The target was a sulfurtransferase of the TusA family from Pseudomonadota, and the sequence used may be a single domain of the protein. The site lay mainly across two helices and an adjoining loop. The binder was a nanobody, and numbering runs sequentially along each chain instead of following an antibody scheme. Every structure and outcome here was predicted computationally, and none has been tested by experiment.

Target sequence: MPEEKIVDARDTFCPGPLMELISFMKRAEIGDQLELLSTDEGSANDVPEWISKVGHELVSNEKIDDVWHIKVRKAK

Starting nanobody: EVQLVESGGGLVQAGESLRLSCAASGSIANADVAGWYRQPPGKQREGVAAILISGVLRYAESVKGRFAISKANAKNTVYLQMNSLRPEDTAVYYCKVIIDLDPYWGQGTQVTVSS

Computed backbone of the complex, before any changes:
């Protein structure tokens, strides 16, 4: 069963949130979903660009109450 | 397996410049992230500068306008040009590269800035 996990990086600044996401992605199984929480505006662009270049899946990218919620799925 | 070797550190006076190099034993052209971290005396390691796979450059606020990161893929080398150095920049500087989700660290090079 695919798992879902929260990656809370709200107290870090660029490129800290992306670095945390990559660390969790390394440990994840293909099909798992990760939700990055970031207060860094750069994350909203950096994470989708990384996902696109590497070949994972961007599920959603939303800003809620000044927090970016970026959901991704490990594709490979 | 990628090995990273930093060089270029040393003792300099405030206002001077240093250029750090990080030579990789393998390709860094498609690194997820290539960057520099530093650990000041008695403090936690902190991010300084990074090059993302997209080509975007990111800097800590404290170094913007003074430091410049670059990467020479043909030489498998990451650089950090440090201008207008301040005593607060004193730290051990570490190179970090992430390739296909795997992190690699150098052993660090000491930069000491005296007033």
């Amino acid at each position: 069963m695919p798992e879902e996990k929260i990656v809370d990086a709200r107290d870090t600044f660029c490129p800290g949130p992306l670095m945390e996401l990559i660390s969790f992605m390394k440990r994840a199984e293909i099909g798992d979903q990760l939700e990055l929480l970031s207060t860094d505006e750069g994350s909203a662009n950096d994470v989708p660009e990384w996902i696109s270049k590497v070949g994972h899946e961007l599920v959603s990218n939303e800003k809620i109450d000044d927090v970016w919620h970026i959901k991704v799925r490990k594709a490979k | 397996e990628v090995q990273l070797v930093e060089s270029g550190g040393g003792l300099v006076q405030a206002g001077e410049s240093l250029r750090l190099s990080c030579a990789a034993s393998g390709s860094i052209a498609n690194a997820d992230v290539a960057g520099w971290y530093r650990q000041p005396p008695g403090k936690q390691r902190e991010g300084v500068a990074a090059i993302l796979i997209s080509g975007v450059l990111r800097y800590a606020e404290s170094v913007k306008g003074r430091f410049a990161i670059s990467k020479a893929n043909a030489k498998n080398t990451v650089y950090l040009q440090m201008n207008s150095l301040r005593p607060e920049d004193t730290a051990v500087y570490y190179c970090k590269v992430i390739i296909d989700l795997d992190p690699y660290w150098g052993q660090g090079t000491q930069v000491t800035v005296s007033s």

At the start, the nanobody's CDR1 lay against the target's Met19 and Trp50. CDR2 stretched from Cys14, Pro15 and Leu18 to Asp46, Glu49, Trp50 and Lys53, while CDR3 covered Met19, Ile22, Met25, Lys26 and Trp50. Each round mutated the template, meaning the best design so far, and was compared with it. All mutations were in the nanobody.

Round 1 changed arginine 58 to histidine in CDR2, and computed binding went up. Arg58 had packed against the target's Cys14 and formed a salt bridge with Asp46. His58 kept Cys14, added Pro15 and met Asp46 with a hydrogen bond. The compact ring probably fitted this loop better while still giving the acid a polar partner. This design became the template.

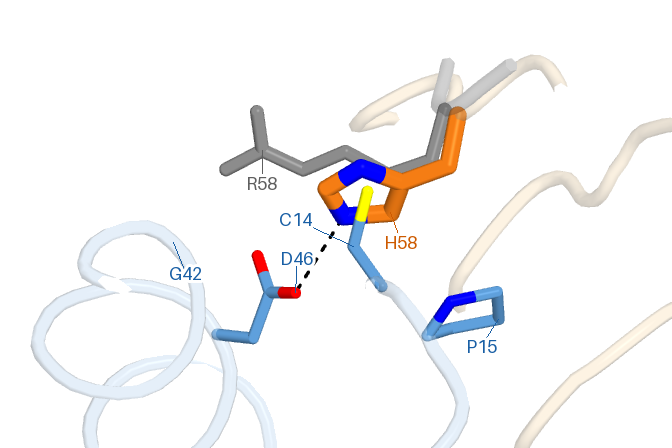
Arginine 58 to histidine, with the old side chain in gray, the new one in orange and the target's Cys14, Pro15, Gly42 and Asp46 in blue. Dashes in these pictures mark polar contacts in a single prediction; the text follows the consensus of the predictions, so the two can differ.

In round 2, serine 54 to glycine in CDR2 sent computed binding sharply down. Ser54 had rested against the target's Glu49 and hydrogen-bonded to it, whereas the variant could not be placed reliably. Losing the hydroxyl and loosening the loop may both have contributed. Ser54 stayed.

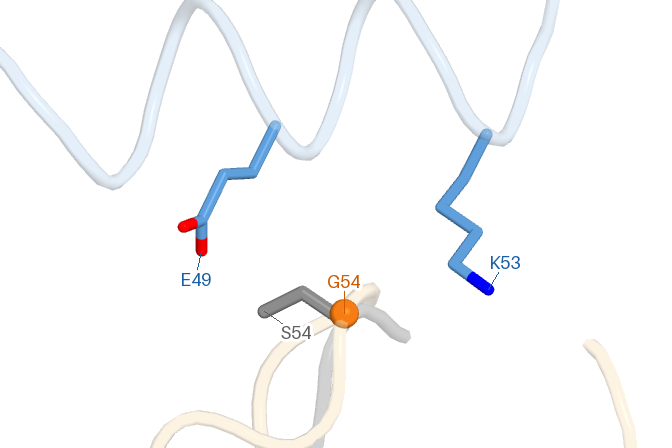
Serine 54 to glycine, overlaid on the template's pose near the target's Glu49 and Lys53.

Round 3 took isoleucine 98 to threonine in CDR3, and computed binding rose. Ile98 had packed against the target's Met19 and Ile22, which the smaller, more polar Thr98 only grazed. The contacts did not explain the gain, but Thr98 entered the template.

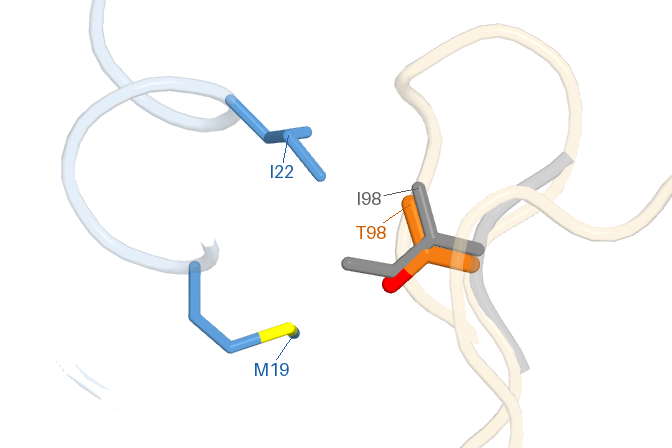
Isoleucine 98 to threonine beside the target's Met19 and Ile22.

Round 4 combined valine 33 to isoleucine, valine 56 to threonine, threonine 98 to isoleucine and leucine 101 to methionine. Computed binding went up, and all four were carried forward. In CDR1, Val33 had packed only on the target's Met19, while the larger Ile33 also reached Leu18 and Ile22. In CDR2, Val56 had brushed Asp46, and Thr56 offered a hydroxyl that hydrogen-bonded to Glu49.

In CDR3, the restored Ile98 remained at the fringe of the interface, and Met101 covered the same target residues as the leucine had: Ile22, Met25, Lys26 and Trp50. The nanobody's framework Tyr37 also came to rest on Met19. Fuller hydrophobic packing and the new hydrogen bond were plausible causes, though no single mutation could be credited.

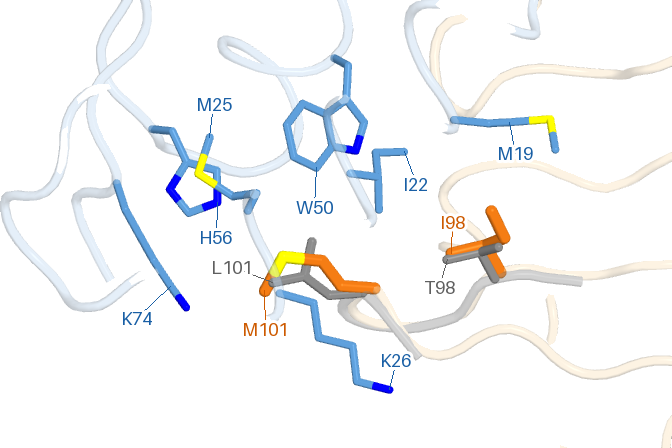
Leucine 101 to methionine and threonine 98 to isoleucine among the target's Met19, Ile22, Met25, Lys26 and Trp50.

With aspartate 32 to tyrosine in CDR1, round 5 brought a steep fall in computed binding. Asp32 had both packed against and hydrogen-bonded to the target's Trp50, and the variant had no dependable binding position. A short carboxylate can accept a bond from the indole NH, which a bulky tyrosine probably could not do in the same space. The template kept Asp32.

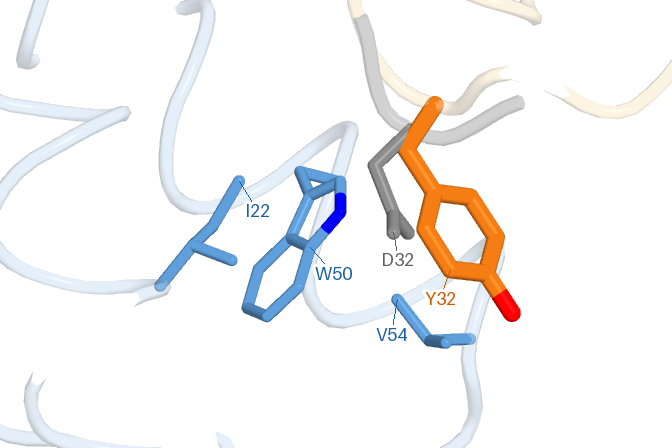
Aspartate 32 to tyrosine near the target's Ile22, Trp50 and Val54.

Round 6 made the mutations alanine 50 to tyrosine, leucine 52 to proline, histidine 58 to threonine and isoleucine 98 to threonine. Computed binding dropped far below the template's, and the set was discarded. The three CDR2 residues had all packed around the target's Pro15, with Leu52 also covering Leu18 and Asp46. No convincing complex emerged. Crowding by tyrosine or backbone strain from proline seemed likelier causes than Thr98, which had helped in an earlier template.

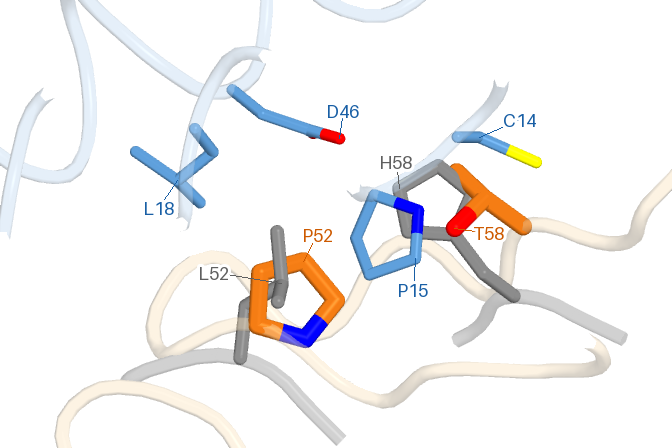
Histidine 58 to threonine and leucine 52 to proline by the target's Cys14, Pro15, Leu18 and Asp46.

Round 7 changed aspartate 100 to asparagine in CDR3, and computed binding held about level. Neither side chain made lasting contact with the target, so the charge here seemed to matter little. The template was unchanged.

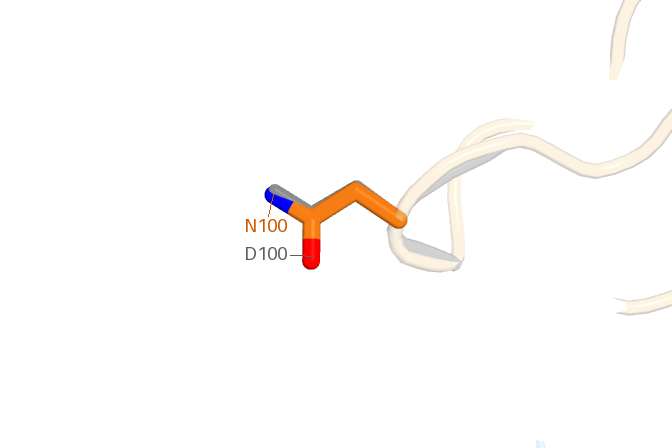
Aspartate 100 to asparagine, with no target residue near enough to be drawn.

Round 8 introduced isoleucine 33 to proline, alanine 50 to valine, serine 54 to asparagine and threonine 56 to valine. Computed binding went down heavily, and none was kept. In the template, Ile33 covered the target's Leu18, Met19 and Ile22, Ala50 met Pro15, and Ser54 and Thr56 bonded to Glu49. The variant's placement was uncertain, perhaps because hydrophobic packing and polar anchoring were disturbed together.

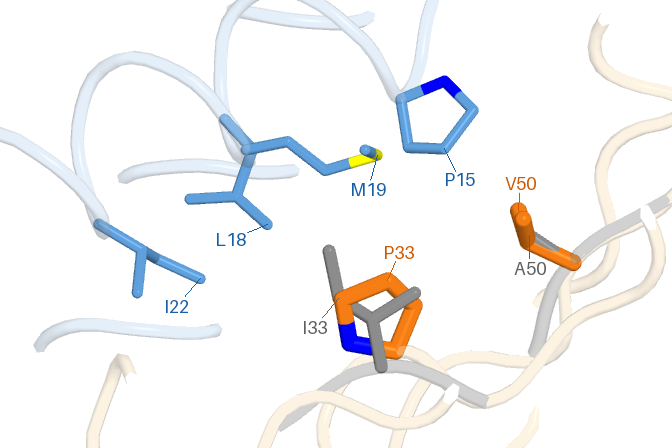
Isoleucine 33 to proline and alanine 50 to valine, overlaid on the template's pose near the target's Pro15, Leu18, Met19 and Ile22.

In round 9, methionine 101 to isoleucine cut computed binding severely. Met101 had lain among the target's Ile22, Met25, Lys26 and Trp50, but with Ile101 no trustworthy arrangement was found. Since leucine had occupied this pocket earlier, hydrophobicity alone was apparently not enough, and isoleucine's branch next to the backbone may have fitted poorly. Met101 remained.

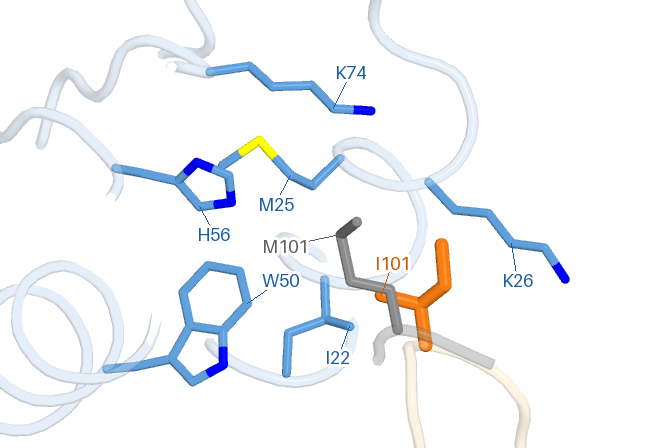
Methionine 101 to isoleucine among the target's Ile22, Met25, Lys26 and Trp50.

Round 10 joined aspartate 32 to tyrosine with three CDR3 mutations: isoleucine 98 to leucine, aspartate 102 to proline and proline 103 to aspartate. Computed binding fell a long way, so the template stood. Asp32 had bonded to the target's Trp50 and Asp102 had formed a salt bridge with Lys26, while Ile98 and Pro103 were peripheral. The variant lacked a reliable pose, but Tyr32 had done that alone, leaving the other mutations unjudged.

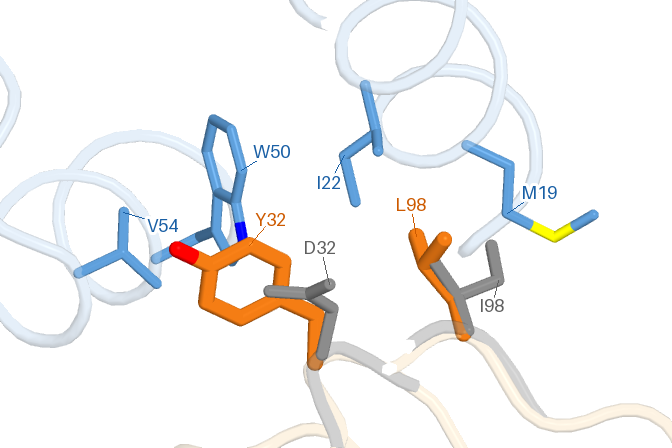
Aspartate 32 to tyrosine and isoleucine 98 to leucine, overlaid on the template's pose by the target's Met19, Ile22, Trp50 and Val54.

Round 11 tried leucine 52 to histidine, serine 54 to threonine, histidine 58 to aspartate and methionine 101 to phenylalanine. The result was a large decrease in computed binding, and the set was dropped. The complex was too uncertain to show new contacts. Where His58 had bonded to the target's Asp46, an aspartate might be repelled, and rigid rings may have suited the packing sites of Leu52 and Met101 poorly.

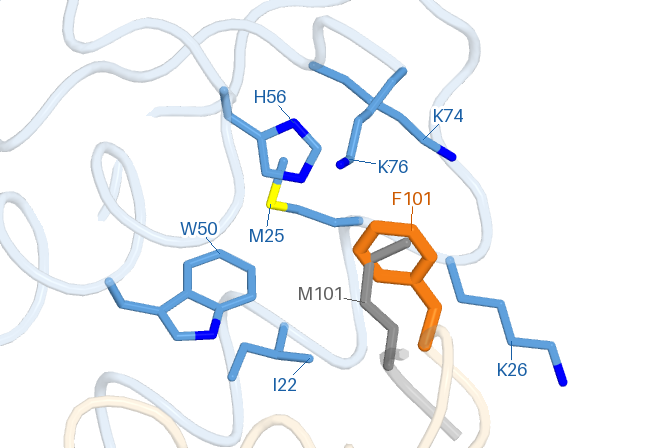
Methionine 101 to phenylalanine near the target's Ile22, Met25, Lys26 and Trp50.

Round 12 stayed within CDR2, with alanine 50 to proline, leucine 52 to methionine, isoleucine 53 to leucine and histidine 58 to arginine. Computed binding sank steeply, and the template was retained. Ile53 had packed on the target's Trp50 and Lys53, and the others had clustered around Pro15. The variant could not be positioned with confidence. Arg58 had allowed docking at the start, so a backbone distorted by proline or the reshaped hydrophobic side chains were more plausible causes.

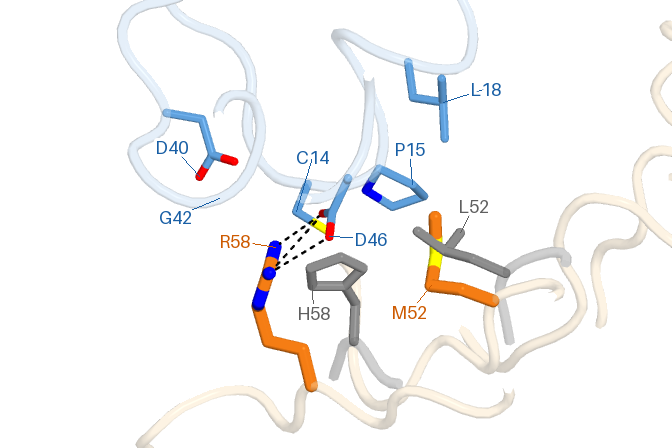
Histidine 58 to arginine and leucine 52 to methionine near the target's Cys14, Pro15, Leu18 and Asp46.

In round 13, aspartate 102 to leucine in CDR3 drove computed binding far down. Leu102 still packed against the target's Lys26, but the salt bridge made by Asp102 was gone. This suggested that the lysine needed an opposite charge, for which hydrophobic contact was a poor substitute. Asp102 was kept.

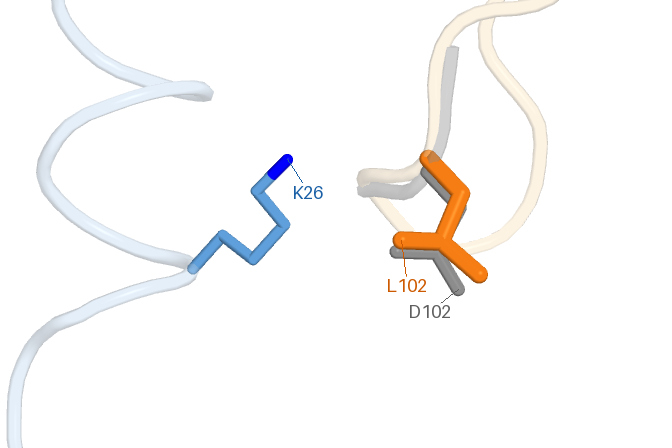
Aspartate 102 to leucine beside the target's Lys26.

Round 14 comprised alanine 50 to arginine, leucine 52 to glutamate, histidine 58 to leucine and methionine 101 to tryptophan. Computed binding was much lower, and none was adopted. No credible docking was obtained. The set put charges where Ala50 and Leu52 had packed on the target's Pro15, removed the side chain bonding to Asp46 and added bulk beside Trp50, any of which could have hurt.

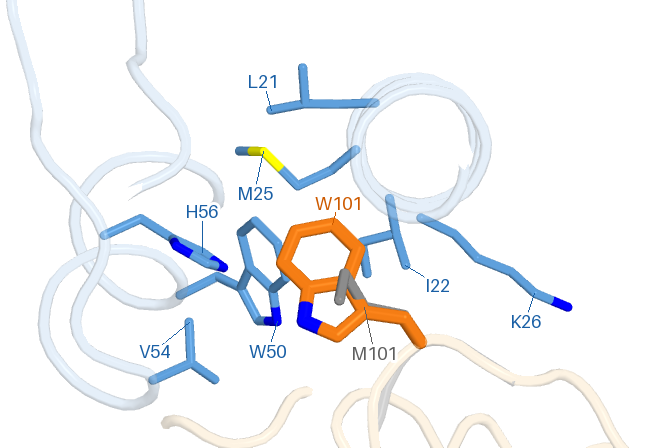
Methionine 101 to tryptophan, overlaid on the template's pose among the target's Ile22, Met25, Lys26, Trp50 and Val54.

Round 15 paired leucine 57 to threonine with three reversions: isoleucine 33 to valine, histidine 58 to arginine and methionine 101 to leucine. Computed binding went down sharply, and the template stayed. Val33 lost the target's Leu18 and Ile22, Arg58 regained its salt bridge to Asp46 but lost Pro15, and Leu101 lost Ile22. The nanobody's Tyr37 left Met19 and its Leu52 left Pro15, although Ile98 settled onto Ile22. Position 57 had no stable contact either way, so thinner packing overall was the likely explanation.

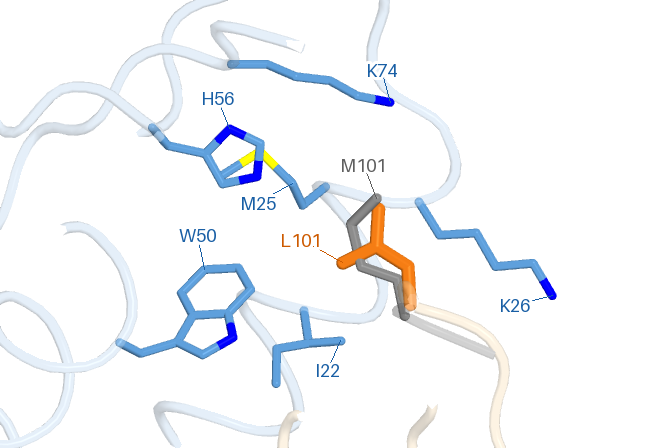
Methionine 101 to leucine near the target's Ile22, Met25, Lys26 and Trp50.

Round 16 changed serine 54 to asparagine, which lowered computed binding. Asn54 preserved the packing and hydrogen bond to the target's Glu49. However, the nanobody's Thr56 lost its own bond to Glu49, and His58 stopped packing on Asp46. The larger amide may have nudged its CDR2 neighbors out of place, and Ser54 was retained.

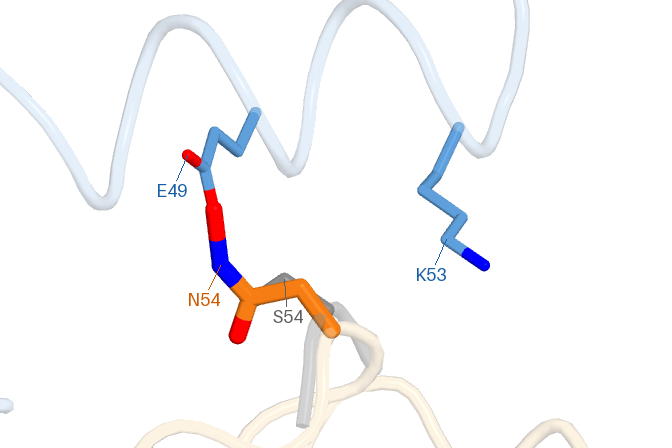
Serine 54 to asparagine beside the target's Glu49 and Lys53.

Round 17 brought together isoleucine 53 to tyrosine, histidine 58 to alanine, isoleucine 98 to valine and aspartate 102 to glutamate. Computed binding plunged, and the set was rejected. The prediction gave no dependable complex. Alanine lacked the ring that had met the target's Cys14, Pro15 and Asp46, tyrosine may have crowded Trp50, and glutamate may have been too long for the bridge to Lys26. Their effects could not be separated.

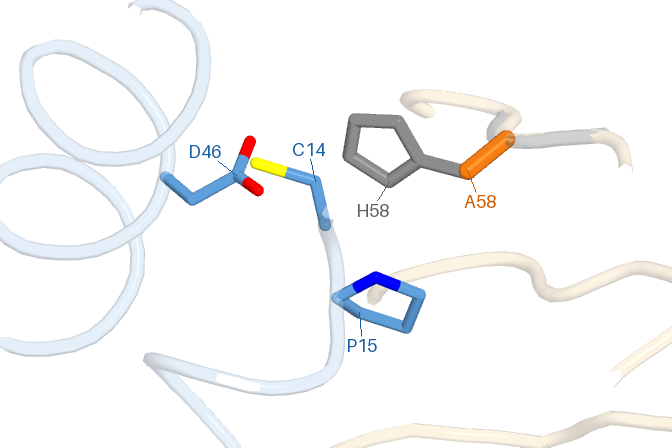
Histidine 58 to alanine, overlaid on the template's pose near the target's Cys14, Pro15 and Asp46.

The best design overall was the template from round 4, which differed from the start by Ile33, Thr56, His58 and Met101. Its computed binding was far above the starting nanobody's, and its interface was predicted with confidence.

Final nanobody: EVQLVESGGGLVQAGESLRLSCAASGSIANADIAGWYRQPPGKQREGVAAILISGTLHYAESVKGRFAISKANAKNTVYLQMNSLRPEDTAVYYCKVIIDMDPYWGQGTQVTVSS

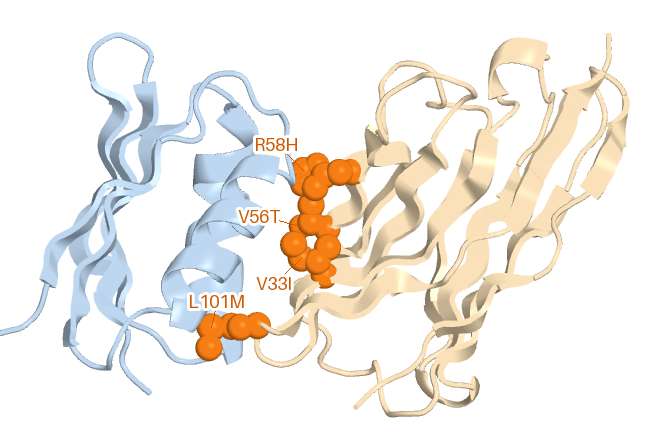
The whole final complex, with the target in pale blue, the nanobody in pale orange and the side chains that differ from the start as orange spheres.

Against this target, the predictions favored close hydrophobic packing bordered by short polar side chains. The best-supported nanobody positions were those tested alone: Asp32 bonding to the target's Trp50, Ser54 to Glu49, His58 fitting between Cys14, Pro15 and Asp46, Asp102 pairing with Lys26, and a flexible Met101 among Ile22, Met25, Lys26 and Trp50. Evidence from combined mutations also favored Ile33 over the target's Leu18, Met19 and Ile22, the Thr56 hydroxyl at Glu49, a small Ala50 and an aliphatic Leu52 at Pro15, and Ile53 on Trp50 and Lys53. Nanobody position 100 tolerated losing its charge, and position 98 did not appear to need tight packing.

The predictions disfavored tyrosine at nanobody position 32, glycine or asparagine at 54, isoleucine at 101 and a hydrophobic replacement for the acid at 102. Sets that put prolines, new charges or bulky rings into the packed positions also fared poorly, although the blame could not be assigned to any one mutation.